A nanobody against Helicobacter ribosome-binding factor A

The nanobody covered a mostly helical surface of Helicobacter ribosome-binding factor A, where hydrophobic side chains lay among polar and charged ones, with loops at the edges. Every structure here was modeled, so each effect on binding is a prediction rather than a measurement.

Target sequence: MNIKQQRTESMLQEILSGALSQLNDTQINSLSITDVKCSKGKQSAEVFIEATDISPNERKLIVQKLNKAQGILKDYILSSTQWFRAPNLRFSFDDSLKNANTLDSIFAQIAKEKSSKN

Starting nanobody: QVKLQQSGGGLVQPGGSLRLSCAASESSFRFPPMGWYRQAPGNQRELVATIGYYGRTKYADSVKGRFTISRDNAKNTVYLQMNNLEPGDTAVYYCNLKVLAGLTGYAQYWGQGTQVTVSS

Modelled complex:
Amino acid sequence: MNIKQQRTESMLQEILSGALSQLNDTQINSLSITDVKCSKGKQSAEVFIEATDISPNERKLIVQKLNKAQGILKDYILSSTQWFRAPNLRFSFDDSLKNANTLDSIFAQIAKEKSSKN
Amino acid sequence: QVKLQQSGGGLVQPGGSLRLSCAASESSFRFPPMGWYRQAPGNQRELVATIGYYGRTKYADSVKGRFTISRDNAKNTVYLQMNNLEPGDTAVYYCNLKVLAGLTGYAQYWGQGTQVTVSS
């Protein structure tokens, strides 16, 4: 419904997919981003990662690495866009998008984000 | 591995114009910021201009209003249009591409350099 927000989310997905592929870490540079959901005003963004063939122990390690990379990923977003501020990034694994209706999953995340982060 | 191939440059009179080009080779890197630096003899290499994938630009104060950086993402090419050239612009100009390296840093790739000489 919000075209400006959809453009922001698509741009973040493209930029972050490119950034992850550049990192010299085989666990990270092989990840696939399935979706990005951004809050109003680009304060935060949830980045959903394809979970197929990634064990729970691997998922924990990957999230730790991605959180460690938060600063450089935000700098990359800023250097790639015309924005004054990069959103804070939160990383989640997305098993549910394979098993659930994609629209329902997106809708639930938007509702969750509005109720807890504003 | 990225190779940056520069073209353009040369000798020009004060007030003249030049356009520099820099093409990145086939690369697995996507959306990297690109830019131009210059180095005059006896000086450190200094930033001239940078441009992000979606068009964010930054310029050194000494070139604002005279130089324009642009990029063609389909060709992986960055350009520097240099107008109203002054003798102080004489330097070797280097194309730059920054890529993420590891979790906390960047690696930089540099073109071979091209000489720009502004003299009457």

Numbering runs sequentially along each chain, without an antibody scheme. All changes were in the nanobody, and each mutant was compared with the parent sequence, meaning the best design up to that point.

L100P+L103M was predicted to bind worse. In CDR3, Leu100 had rested against the target's Ala19, Leu23, Ile72 and Tyr76, with a backbone hydrogen bond to Gln22, while Leu103 lay against Lys65 and Ala69. Proline restricts the backbone and lacks an amide hydrogen, which may have disturbed the loop, but the mutant could not be placed reliably.

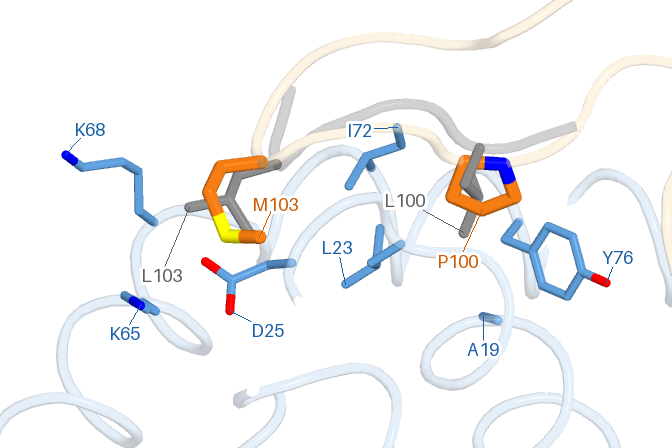
L100P+L103M near the target's Ala19, Leu23, Lys65 and Ile72, with old side chains gray, new ones orange and target residues blue. Only one of the repeated predictions is pictured each time, with dashes for its possible hydrogen bonds; the text counts only contacts that most of the models share.

With F31W+G52H, computed binding went down. Phe31 in CDR1 had contacted the target's Glu14, Ile15, Gly18 and Tyr76, and Gly52 in CDR2 had grazed Ser79 and Ser80. Both replacements added bulk and may have crowded the interface, though no dependable pose emerged.

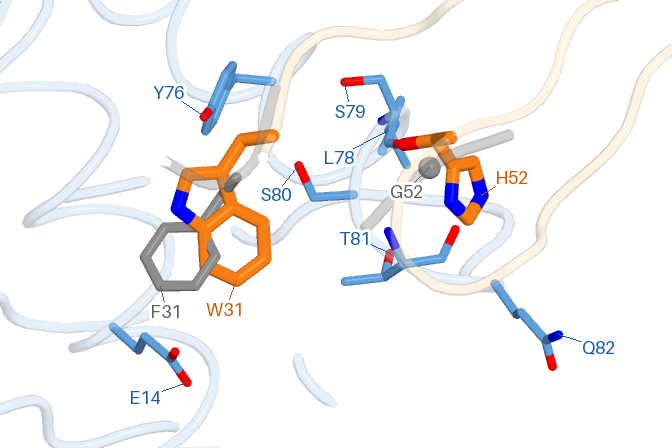
F31W+G52H beside the target's Glu14, Tyr76, Ser79 and Ser80.

L100I+L103E was predicted to bind more weakly. Isoleucine branches closer to the backbone than leucine and might fit less well between the target's Leu23 and Ile72. Glutamate put a charge where leucine had met Ala69 as well as Lys65. The new contacts were uncertain.

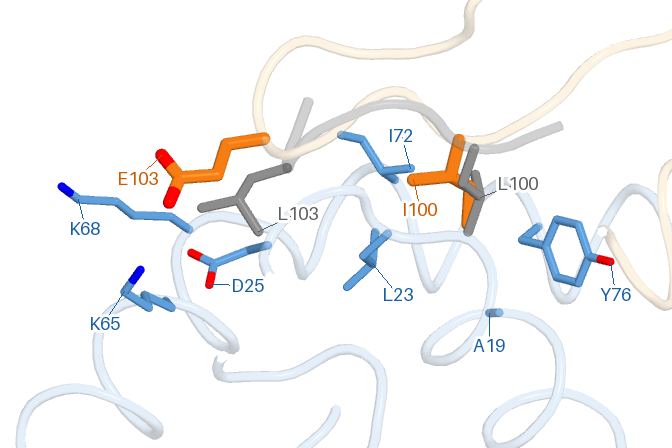
L100I+L103E near the target's Leu23, Lys65, Lys68 and Ile72.

L100F+Y106Q lowered computed binding. Both original CDR3 side chains had touched the target's Ile72. A larger ring at one position and a polar amide at the other may have spoiled that packing, but the model settled on no clear arrangement.

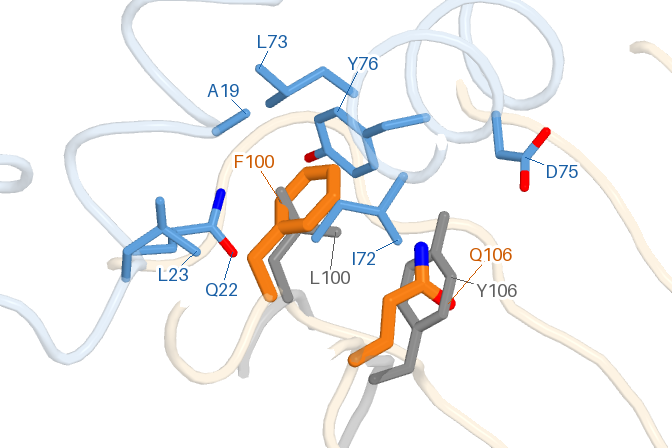
L100F+Y106Q around the target's Leu23, Ile72, Asp75 and Tyr76.

The prediction for G52N+Y53S was weaker binding. These CDR2 residues had only brushed the target's Ser79 and Ser80, and the mutant had no trustworthy pose, so contacts did not explain the decline.

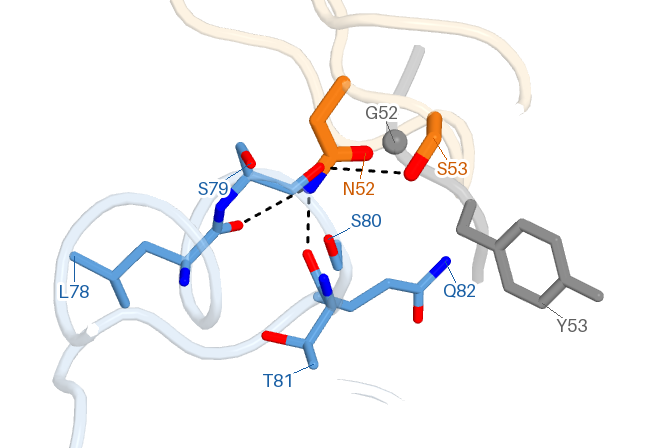
G52N+Y53S next to the target's Ser79, Ser80 and Thr81.

G55N+L103W was predicted to bind worse. Gly55 had skimmed the target's Ser80 and Gln82, and Leu103 had met Lys65 and Ala69. Lost flexibility in CDR2 or the bulk of tryptophan could have been responsible, but the placement was too doubtful to tell.

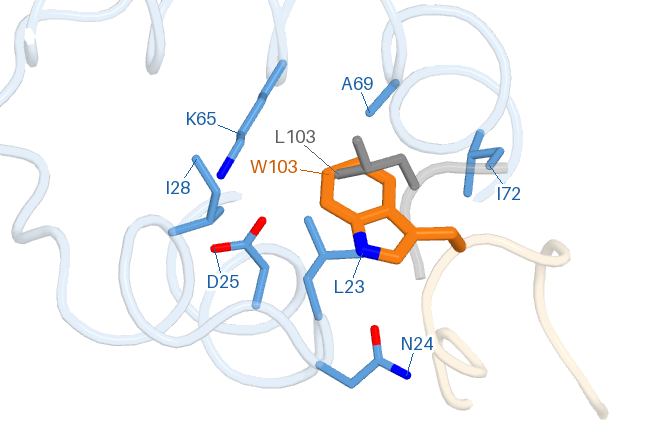
L103W near the target's Leu23, Lys65, Ala69 and Ile72.

Computed binding fell with Y54M+Y106V. Tyr54 in CDR2 had nestled against the target's Met11, Ile15, Ser80 and Thr81, hydrogen bonding to Glu14 and, backbone to backbone, to Ser80. Tyr106 had covered Ile72. Removing both rings probably cost packing, although no firm pose confirmed it.

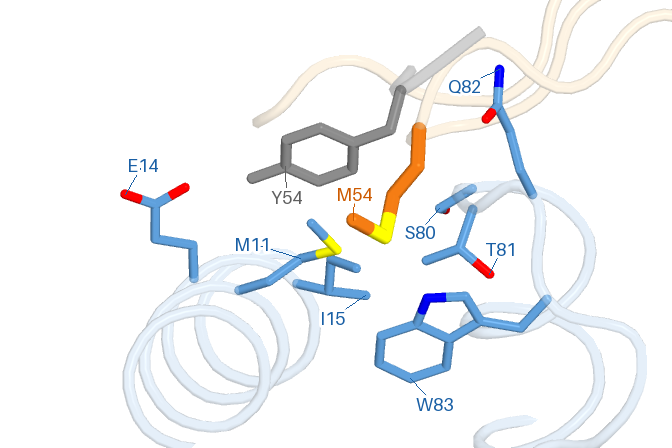
Y54M laid onto the earlier design's pose, among the target's Met11, Glu14, Ile15 and Ser80.

Y53D+L100R was predicted to bind more weakly. Tyr53 had made little contact, whereas Leu100 had occupied the hydrophobic patch around the target's Leu23 and Ile72. Arginine's charge would plausibly be costly there, but this complex could not be modeled with confidence.

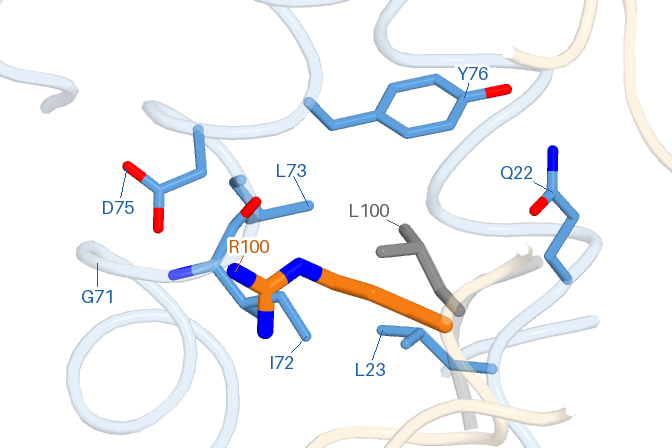
L100R laid onto the earlier design's pose, near the target's Leu23, Ile72 and Tyr76.

G105N+Q108H was predicted to bind far better and became the parent sequence. Asn105 just grazed the target's Ile72, as glycine had, and neither residue at 108 made steady contact. The gains came elsewhere in CDR3: Ala101 formed a backbone-to-backbone hydrogen bond with the target's Asn24, and Thr104 settled against Lys68. This suggested a better-seated loop, though neither change could be credited alone.

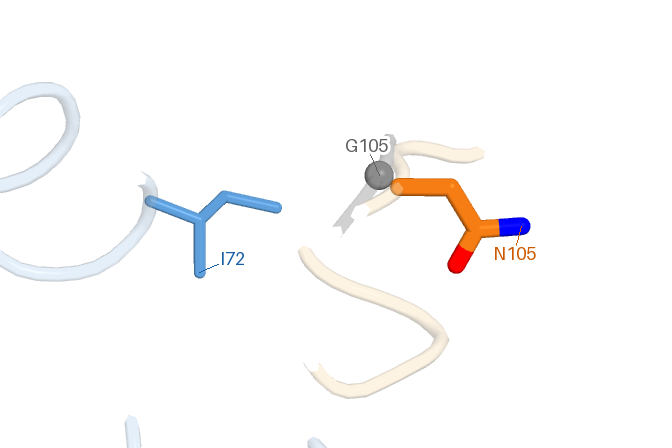
G105N beside the target's Ile72.

With F31V+G52T, computed binding went down. Phe31 had lain against the target's Glu14, Ile15 and Tyr76 and bonded through its backbone to Ser80, but valine kept no steady contact, presumably for lack of reach. Thr52 pressed against Ser80, while Tyr54 lost its backbone bond to that residue and Phe29 left the target's Gln22.

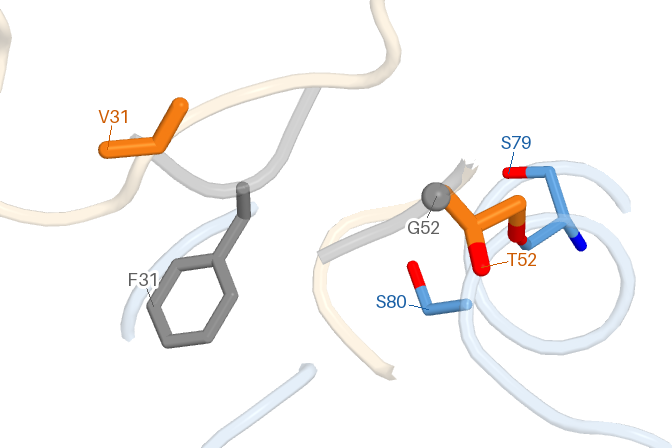
F31V+G52T near the target's Ser79 and Ser80, with the old binder laid onto the new pose.

Y54I+L103M was predicted to bind far worse. Isoleucine removed the ring that had spanned the target's Met11, Ile15, Ser80 and Thr81, and flexible methionine replaced the leucine lying along Lys65, Lys68 and Ala69. Either might have loosened the fit, and no reliable pose distinguished them.

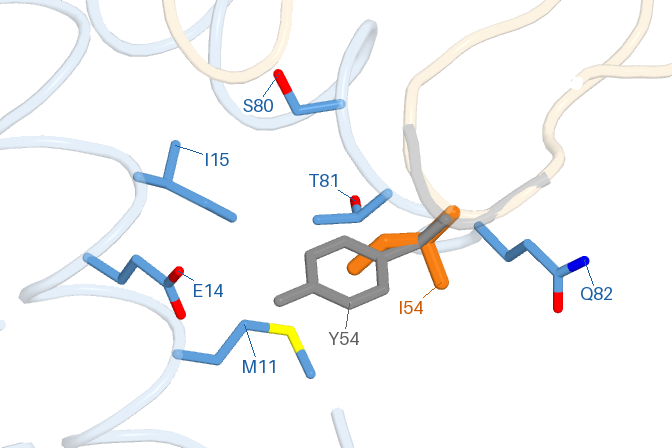
Y54I among the target's Met11, Ile15, Ser80 and Thr81.

Y54S+R56S sharply reduced computed binding. Ser54 hydrogen bonded to the target's Ser80 but gave up tyrosine's contacts with Met11, Glu14 and Ile15. Ser56 traded arginine's hydrogen bond to the Trp83 backbone for one to the Thr81 backbone. Phe31 also lost its packing, and new contacts from Pro33 to Tyr76 and from Tyr53 to Ile15 apparently did not compensate.

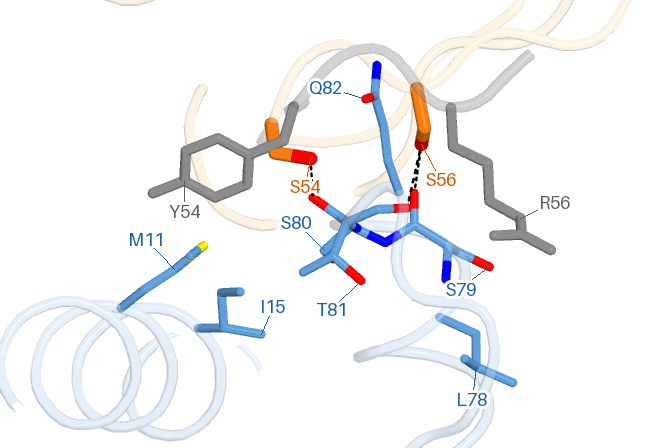
Y54S+R56S near the target's Met11, Ile15, Ser80, Thr81 and Gln82.

Y53D+L103P was predicted to bind much more weakly. Aspartate put a charge beside the target's Ser79 and Ser80, while proline replaced the leucine against Lys65, Lys68 and Ala69 and may have bent CDR3. The mutant's position on the target remained unresolved.

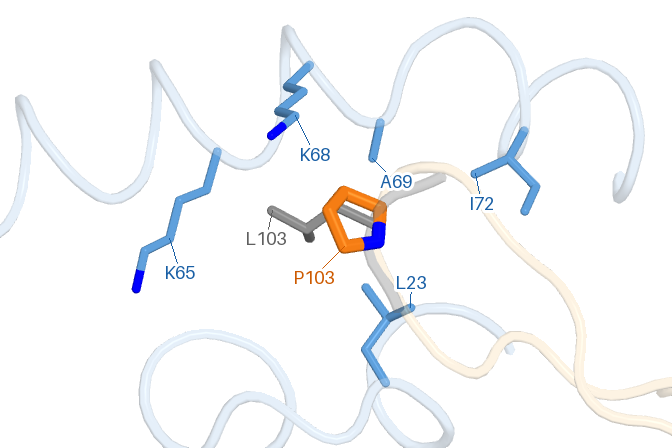
L103P beside the target's Lys65, Lys68 and Ala69.

Computed binding dropped steeply with G55A+Y106W. Trp106 kept the contact with the target's Ile72 and extended to Asp75 and Tyr76, while Ala55 lost glycine's light touch on Gln82. Phe31 came away from Ile15 and Tyr76, and Tyr54 lost its backbone bond with Ser80. The larger ring's local gain seemed to be outweighed by losses in the other loops.

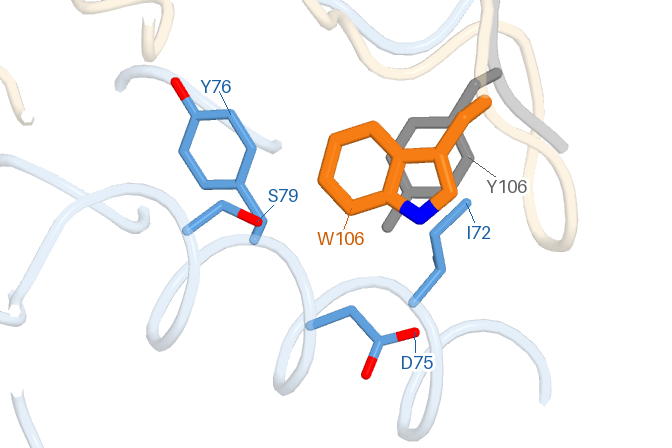
Y106W against the target's Ile72, Asp75 and Tyr76.

R30K+K98R was predicted to bind more tightly and became the parent sequence, retaining Asn105 and His108. In CDR1, Lys30 preserved the salt bridge that Arg30 had made with the target's Glu14 in the preceding parent. In CDR3, Arg98 formed a salt bridge with Asp75 where lysine had made no steady contact, perhaps because arginine reaches farther. Tyr106 also gained a hydrogen bond to Asp75, while Tyr54 lost contact with Ile15. The bonds to Asp75 were a likely explanation, although the changes were not tested separately.

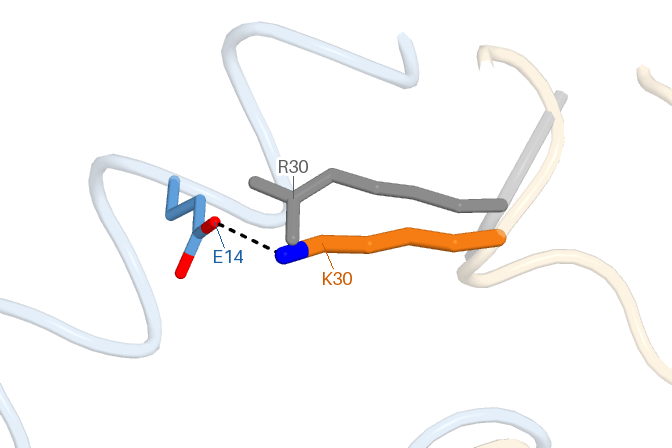
R30K beside the target's Glu14.

Y54F+G102A was predicted to bind far worse. Phe54 stayed against the target's Ser80 and Thr81 but lost Met11 and the backbone bond with Ser80. Ala102, like glycine, only skimmed Leu23 and Ile72. Lys30 exchanged its Glu14 salt bridge for a backbone bond to Tyr76, and Phe31 lost its bond to Ser80, suggesting that CDR1 had shifted.

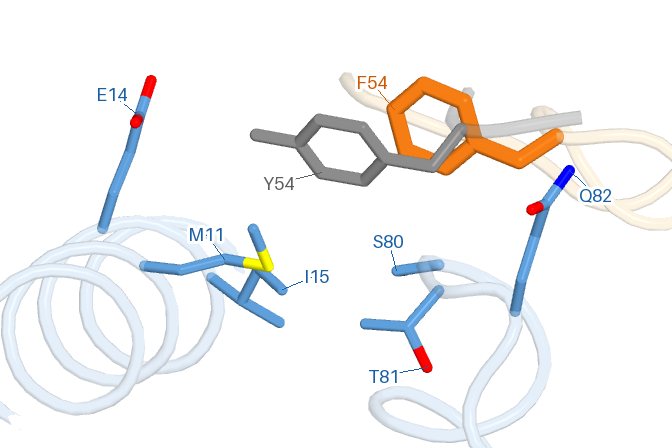
Y54F among the target's Met11, Glu14, Ser80 and Thr81.

For Y54F+Y106K, computed binding went down a long way. Phe54 touched the target's Ile15 and Ser80 but lost Met11, Thr81 and its backbone bonds. Lys106 paired with Asp75 but left Ile72, and the salt bridges from Arg98 and Lys30 disappeared. The losses shared by both Phe54 mutants hinted that tyrosine's hydroxyl helped position the loops, although it had made no hydrogen bond to the target in this parent.

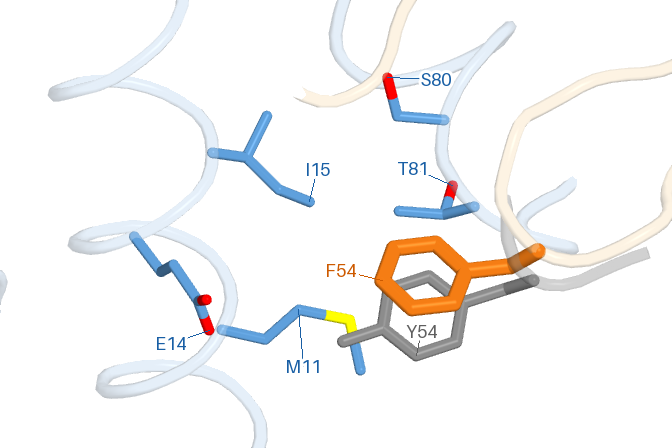
Y54F near the target's Met11, Glu14, Ile15 and Ser80.

R98S+N105G was predicted to bind much more weakly. Short, neutral Ser98 lost the salt bridge to the target's Asp75, and Tyr106's bond to Asp75 went too. With glycine restored at 105, still grazing Ile72, Ala101 lost its bond to Asn24. Since His108 remained, this fitted a role for Asn105 in shaping CDR3, without isolating it.

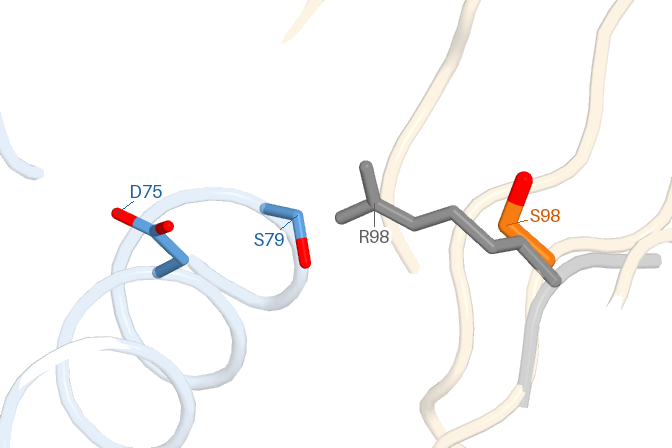
R98S near the target's Asp75 and Ser79.

The best design overall carried R30K+K98R+G105N+Q108H. It was predicted to bind far better than the starting nanobody, with moderate confidence in the modeled interface.

Final nanobody: QVKLQQSGGGLVQPGGSLRLSCAASESSFKFPPMGWYRQAPGNQRELVATIGYYGRTKYADSVKGRFTISRDNAKNTVYLQMNNLEPGDTAVYYCNLRVLAGLTNYAHYWGQGTQVTVSS

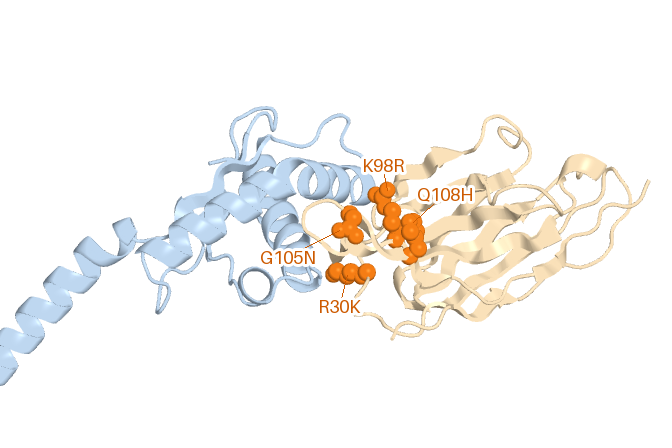
The final complex, with the target pale blue, the nanobody pale orange and side chains that differ from the start as orange spheres.

Because the changes came in pairs, preferences at single positions remained inferences. The predictions favored leucine at binder position 100 for the target's Ala19, Leu23, Ile72 and Tyr76, and leucine at 103 along Lys65, Lys68 and Ala69. They favored aromatic side chains nearby: Phe31 against the target's Ile15 and Tyr76, Tyr54 between Met11 and Ser80, and Tyr106 over Ile72. The target's acids were best met by positive charges, with Lys30 at Glu14 and Arg98 joining Tyr106 at Asp75. Asn105 and His108 accompanied a CDR3 that reached the target's Asn24 and Lys68.

The predictions argued against proline or charge at the CDR3 leucines, against replacing Phe31, Tyr54 or Tyr106 even with other aromatics, and against enlarging the glycines at 52, 55 and 102. Above all, they favored designs that added contacts while keeping the backbone bonds to the target's Ser80.